# Side-chain recognition between a minibinder and a DSBA-like protein

The target was a DSBA-like thioredoxin domain-containing protein from Actinomycetes.

Target sequence: MDVICSWSYVGFTRFRRAADRARAEGRDVTTRFRPFELAPGAPTDGVPLLDAIRFAFGDHGVEATARVIPIAAAEGLVLNYEKGIATGTFDAHRLIAQADAQGLGEDMVERLFRAHFTDGLHVGDPDTLARLAAEVGVVWDGAAGTGELRAALDKVRDEGVRGVPMFAFAGGPTLTGAVGEGDLSAALAA

Starting minibinder sequence: VSARDAFAAIKDPELRRRLKRYFRNVTSKEDLEALIRMPFGPTDEDLDDFDEEELLEILEALR

The two are predicted to dock like this:
Amino acid sequence: MDVICSWSYVGFTRFRRAADRARAEGRDVTTRFRPFELAPGAPTDGVPLLDAIRFAFGDHGVEATARVIPIAAAEGLVLNYEKGIATGTFDAHRLIAQADAQGLGEDMVERLFRAHFTDGLHVGDPDTLARLAAEVGVVWDGAAGTGELRAALDKVRDEGVRGVPMFAFAGGPTLTGAVGEGDLSAALAA
Amino acid sequence: VSARDAFAAIKDPELRRRLKRYFRNVTSKEDLEALIRMPFGPTDEDLDDFDEEELLEILEALR
Repeated sequence: MDVICSWSYVGFTRFRRAADRARAEGRDVTTRFRPFELAPGAPTDGVPLLDAIRFAFGDHGVEATARVIPIAAAEGLVLNYEKGIATGTFDAHRLIAQADAQGLGEDMVERLFRAHFTDGLHVGDPDTLARLAAEVGVVWDGAAGTGELRAALDKVRDEGVRGVPMFAFAGGPTLTGAVGEGDLSAALAA
Repeated sequence: VSARDAFAAIKDPELRRRLKRYFRNVTSKEDLEALIRMPFGPTDEDLDDFDEEELLEILEALR
């Protein structure tokens, strides 16, 4: 997953709903979040998100983002692209990794997605990351885990992952892209 | 819409420098294909509008 990926946000939301339903039925569903950077090693200066999309893909790219807005809305999500800040996500992924080790990975990932897409917050900013960690209850060490995250990023790409979202189920399928909640539920039931 | 047209639309030199830095490590076809899925859709079918020549043009424009 990557924090700045709107399709990862939709997919995560669908997955969590399916997982919570399975947990309510008594199933033991555990998650691990593996990092992927859409803009590898990007700096955390922050640029307006629509300017980044327009720079790379023109007005057509900006128009293309409109397709995900109603799909996200059907999941109860508000995507405020006009407020978005395109930024490097390395430190956000370090926070997710520490949260995951504390059993708070799902809550931290949701908060980071919402911070970026809905609140228009700068998820590359150290002060913003510290505040979001405190909101979730994650003990955040802003100076730790750099080597471990670089290894995790390299491993994900070495396994042939070329796009997000991707869902790998232990002993089950790997699902990629615009995966429906029904397919996620079926994968959890197997 | 070409990457050249996108350059013409962004005239602030400081913003243009920051945008080039943001994309500085998007250097391979595979890197660009992952990035394209974000606005255009997350599947290989969503990439059908981009042939190899168009991908190379976008990569050059990001440099």

All structures and effects on binding described here were computed rather than measured.

## Helix contacts near target Cys5 and Phe55

The first candidate, M38A, shortened a methionine in binder helix 3 that lay against target Cys5 and Leu38 and hydrogen-bonded through its backbone to Trp7. The mutation was predicted to be tolerated, and the starting design remained the reference, the best design so far. Alanine only grazed target Ser6, Trp7 and Leu38, suggesting that a long side chain was dispensable here.

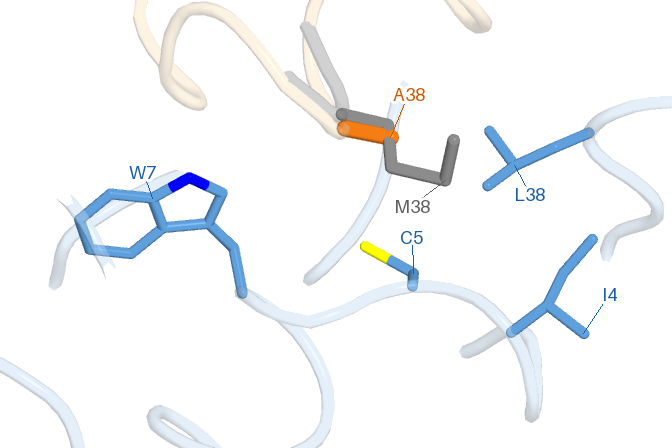
M38A beside target Cys5, Trp7 and Leu38, with the old side chain gray, the new one orange and target residues blue. Dashes in these pictures mark polar contacts in a single prediction; the text follows the consensus of the predictions, so the two can differ.

F7M replaced a helix 1 ring that rested on target Phe55. With neither gain nor loss predicted, the reference stood. Methionine reached the same partner, so a flexible nonpolar group apparently served as well as an aromatic one.

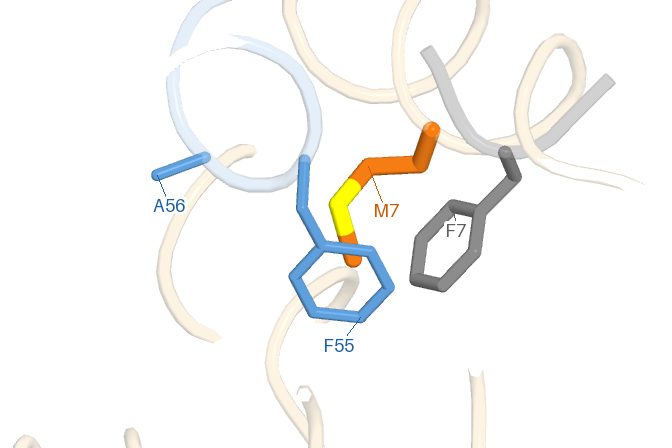
F7M with target Phe55 and Ala56.

R21V+M38L revisited binder Met38 and replaced Arg21 of helix 2, which touched target Pro43 and formed a salt bridge with Asp45. The pair was predicted to be neutral and was not kept. Leucine reproduced methionine's contacts, while valine held Pro43 without the salt bridge, which therefore seemed inessential.

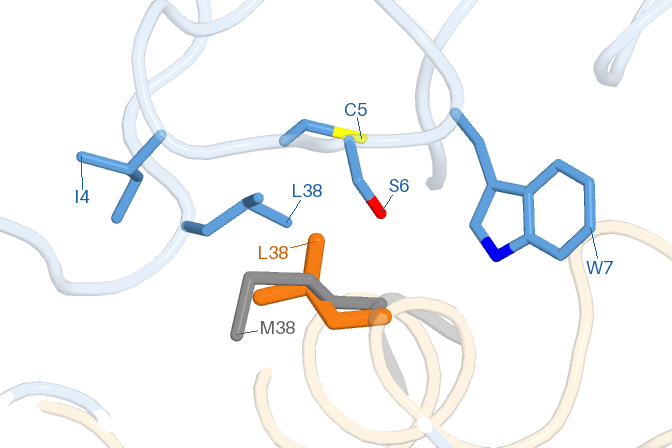
M38L among target Cys5, Ser6, Trp7 and Leu38.

## The nonpolar faces of helices 2 and 3

I10Y+L19F+F23I+L32F rearranged a hydrophobic cluster. Binder Ile10, Leu19 and Phe23 converged on target Phe55, the latter two also covering Val47, Ala52 and Ala56 between them, while binder Leu32 met target Phe57. The combination was predicted to destabilize the complex and was dropped. No reliable binding arrangement emerged. Since the replacements were largely hydrophobic, shape was a plausible cause, though no single mutation could be blamed.

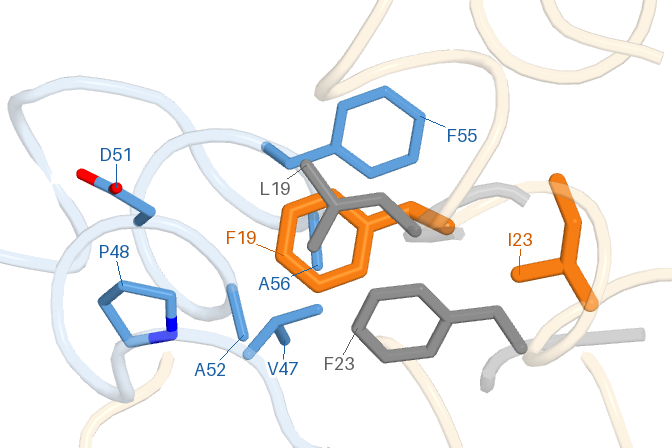
L19F+F23I facing target Val47, Ala52, Phe55 and Ala56.

In Y22T+L35F, the original helix 2 tyrosine sat among target Ala39, Ala42, Ala86 and Thr87, and the helix 3 leucine touched target Leu38 and Phe57. A predicted loss left the reference unchanged. The binder's placement was uncertain; threonine may have underfilled the tyrosine's site, or phenylalanine may have crowded the leucine's.

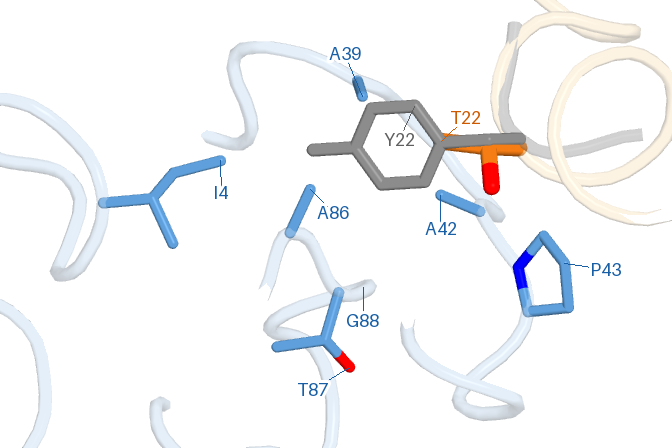
Y22T amid target Ala39, Ala42, Ala86 and Thr87.

Y22M+V26I changed the same tyrosine along with a binder loop valine that brushed target Leu38, Ala39 and Pro40. This candidate was also predicted to be damaging and gave no dependable contacts. Both discarded Tyr22 variants fitted the idea that a broad ring suited its small neighbors, but neither tested that position alone.

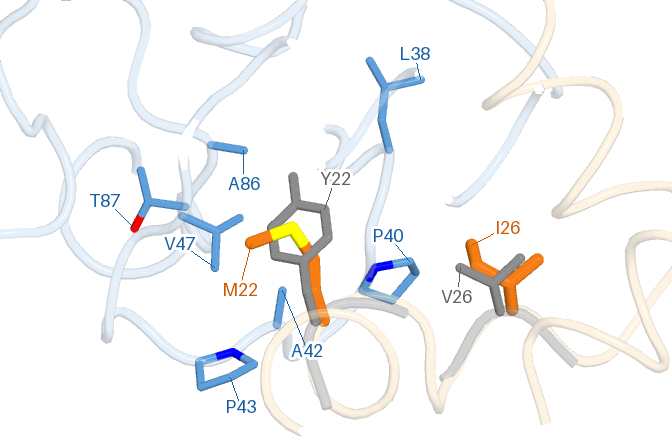
Y22M+V26I near target Leu38, Pro40, Ala42 and Thr87.

## Along the target from Asp51 to Arg67

V1M+A6F+F40M+L62F spanned the binder. Val1 touched target His60, and Ala6 skimmed target Arg54, Phe55 and Gly58. Binder Phe40 covered target Phe57, His60, Gly61 and Ala64, its backbone bonding to Arg67, while binder Leu62 met target Phe55 and Ala56. Together the mutations were predicted to stabilize the complex, and this candidate became the reference.

Binder Met1 now made backbone hydrogen bonds with target Asp59, and Phe6 lay across target Asp51, Arg54 and Phe55. Binder Phe62 kept leucine's partners, whereas Met40 retained only target Ala64 and the Arg67 bond. Added contact at the binder's N-terminal end may have outweighed thinner packing at position 40, but the contributions were not separated.

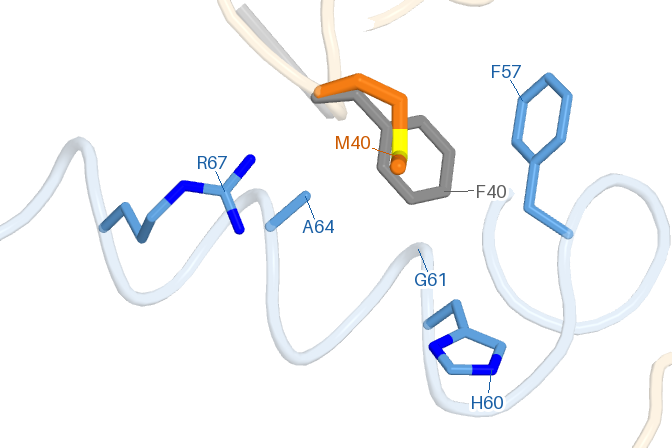
F40M beside target Phe57, His60, Ala64 and Arg67.

F23R put arginine in place of the helix 2 ring that contacted target Ala52, Phe55 and Ala56. The predicted loss was large, and phenylalanine stayed. The variant could not be positioned with confidence, probably because burying a charge against this nonpolar patch would strip away its water without supplying a polar partner.

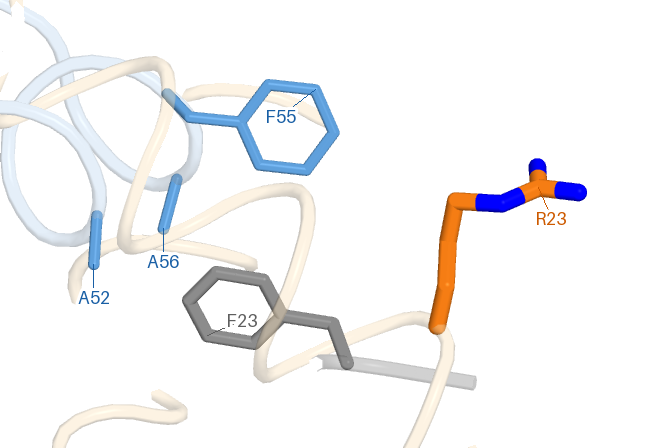
F23R laid onto the reference pose, with target Ala52, Phe55 and Ala56.

P39V exchanged a helix 3 proline that leaned on target Phe57. It was predicted to be advantageous and entered the reference. Valine touched both Phe57 and Gly61 of the target, although binder Leu35 slipped off Phe57. The branched side chain may have fitted better, and removing proline also restored a backbone NH that could support the helix.

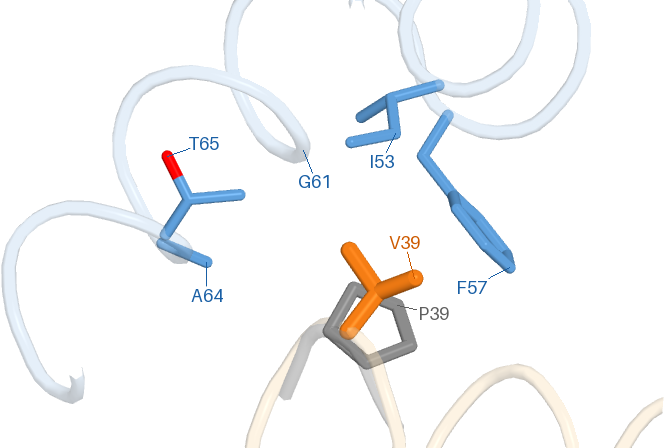
P39V with target Ile53, Phe57 and Gly61.

A3S+K20S+V39M+G41I altered that valine and three other binder residues: Ala3 lightly met target Arg54 through Gly58, Lys20 rested on target Phe55, and loop residue Gly41 grazed target Trp7 and Arg67. The set was predicted to destabilize the complex severely and was discarded. Without a trustworthy structure, the cause remained open; crowding at position 39 and loss of glycine's backbone freedom were both possible.

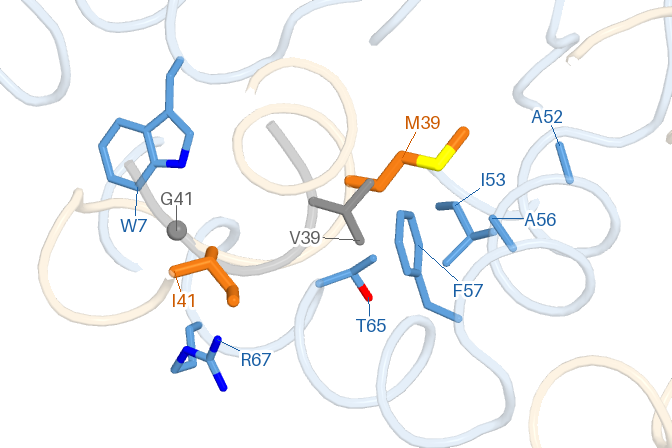
V39M+G41I near target Trp7, Ile53, Phe57 and Arg67.

## The Cys5 patch and the interface rim

M38S placed a small polar residue where the binder's methionine met target Cys5 and Leu38. Predicted to be damaging, it was not retained. Serine kept both partners, but elsewhere binder Met1 lost its bonds to target Asp59, and Phe6 left target Asp51. Because alanine and leucine had been tolerated, albeit in the starting design, polarity seemed a likelier problem than size.

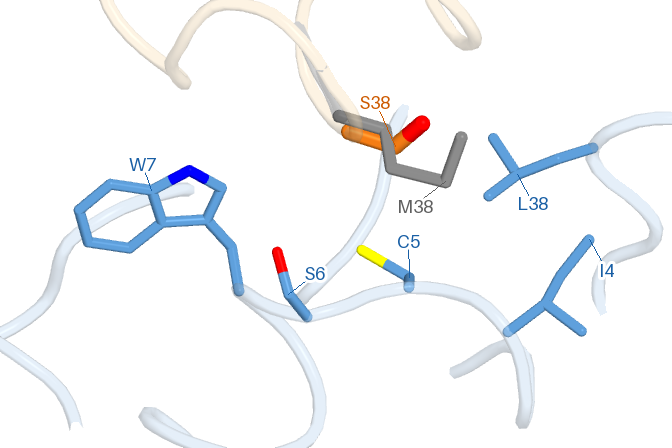
M38S beside target Cys5, Trp7 and Leu38.

A3G+R21Y+E30R+I36R changed the lightly engaged binder Ala3, the salt-bridging Arg21, and two helix 3 residues: Glu30, which brushed target Arg162, and Ile36, which lay on target Phe57. The result was a predicted loss, so the reference held. Binder Gly3 had no steady partner, Tyr21 rested on target Pro43 and Asp45, Arg30 hydrogen-bonded to the target backbone at Arg157 and Val161, and Arg36 still reached target Phe57. The new bonds perhaps failed to offset a more flexible helix 1, a charge beside Phe57, or the loss of Met1's bonds to target Asp59.

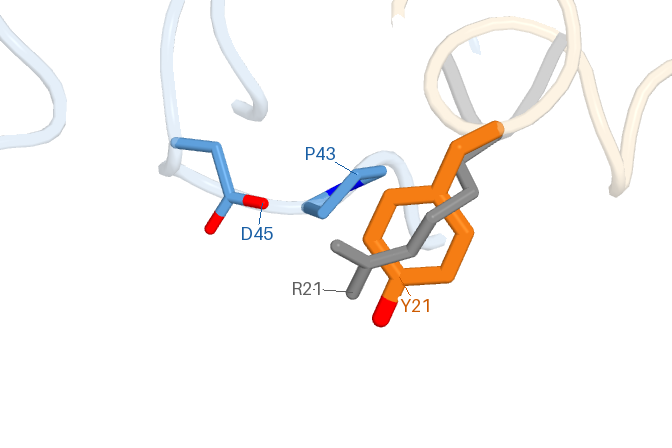
R21Y with target Pro43 and Asp45.

N25L replaced a binder loop asparagine that both touched target Pro40 and hydrogen-bonded to its backbone. This single mutation was predicted to be highly damaging and was rejected. Leucine, similar in size, preserved the packing but could not make the bond, and Met1 again lost target Asp59. The asparagine's bond probably helped hold the binder in register.

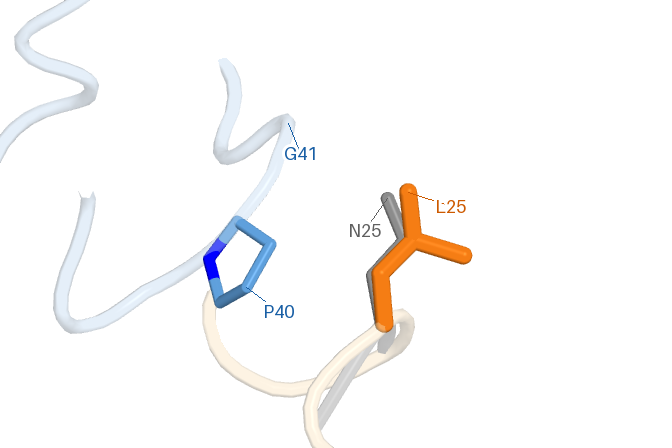
N25L next to target Pro40 and Gly41.

## Around target Phe55 and Phe57

A61V enlarged a helix 5 alanine that only just reached target Phe55. It was predicted to destabilize the complex, and alanine was retained. Valine made fuller contact with Phe55, and binder Leu35 regained target Phe57, so the contacts did not explain the result.

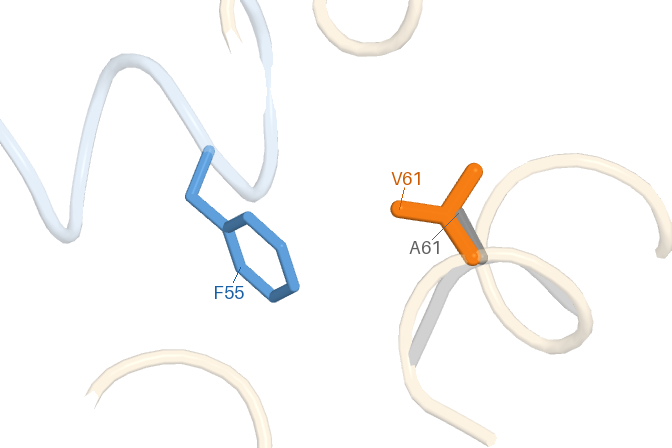
A61V beside target Phe55.

M40F+D46S restored the binder's original Phe40 and removed a helix 4 charge. In the current reference, Met40 touched target Phe57, His60 and Gly61 and bonded through its backbone to Arg67, which also formed a salt bridge with binder Asp46. A predicted gain made this candidate the reference. Phe40 extended the packing to target Ala64 and Leu35 returned to target Phe57, while both links to Arg67 vanished and binder Ser46 had no steady partner. The ring's broader coverage may have been worth more than those polar links, although neither mutation was tried alone.

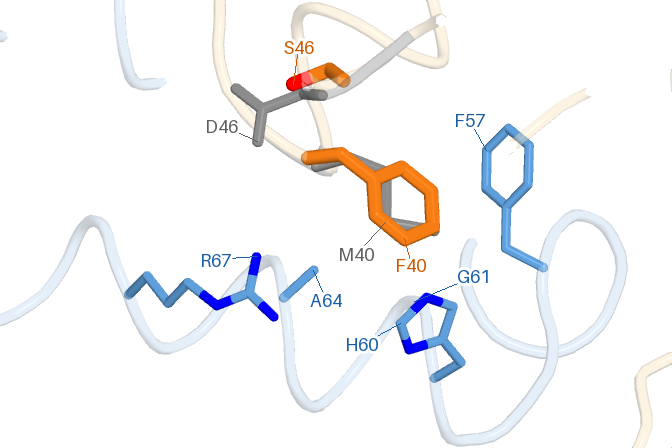
M40F+D46S with target Phe57, His60, Gly61, Ala64 and Arg67.

F6I+A34P replaced the helix 1 ring spanning target Asp51, Arg54 and Phe55, and a helix 3 alanine resting on target Phe36. The pair was predicted to be damaging and was set aside. Ile6 reached only target Gly58, Phe7 lost target Phe55, and Met1 lost target Asp59; Pro34 touched target Phe36 and Arg162. Either reduced coverage by helix 1 or proline strain in helix 3 could have been responsible.

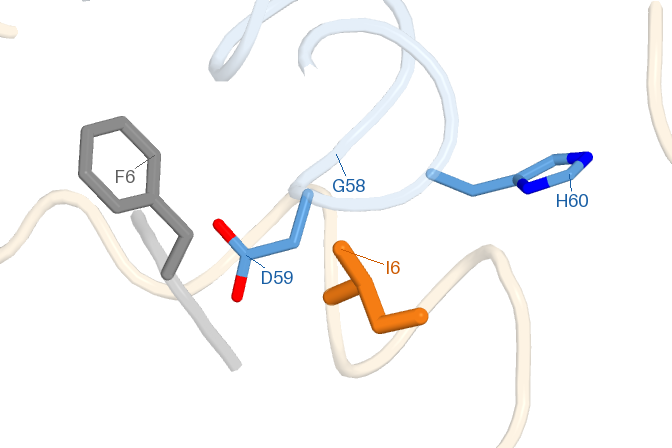
F6I near target Gly58, Asp59 and His60, with the old binder laid onto the new pose.

## The interface as a whole

The best design carried V1M+A6F+P39V+D46S+L62F. It was predicted to form a far more favorable complex than the starting design, with a confidently modelled interface.

Final sequence: MSARDFFAAIKDPELRRRLKRYFRNVTSKEDLEALIRMVFGPTDESLDDFDEEELLEILEAFR

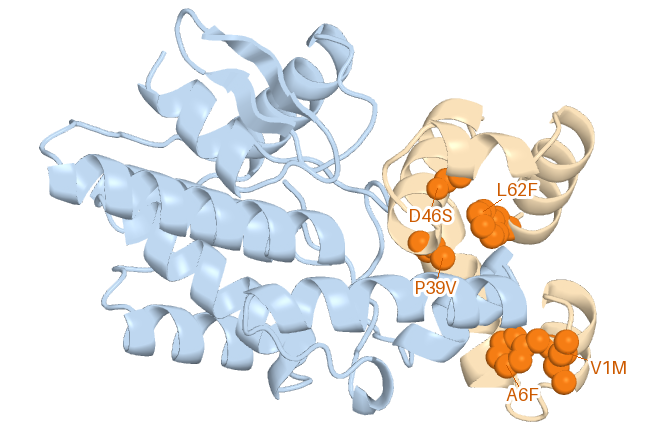
The final complex, with the target pale blue, the binder pale orange and side chains that differ from the start as orange spheres.

The predictions favored well-fitted nonpolar cover over two target rings: binder Phe6, Phe7, Leu19, Phe23 and Phe62 around target Phe55, and binder Leu32, Leu35, Ile36, Val39 and Phe40 around target Phe57. Single mutations supported phenylalanine over arginine at binder position 23, valine over proline at 39, and a hydrogen-bonding asparagine at 25. Support for aromatic rings at 6, 22 and 40 came only from combined mutations. Met1's backbone bonds to target Asp59 accompanied the favored designs, while position 7 accepted methionine, 21 valine, and 38 alanine or leucine.

The predictions argued against burying charge at binder position 23, removing the hydrogen bond at 25, placing serine at 38, enlarging Ala61 to valine, or assuming that hydrophobic side chains of different shapes were interchangeable.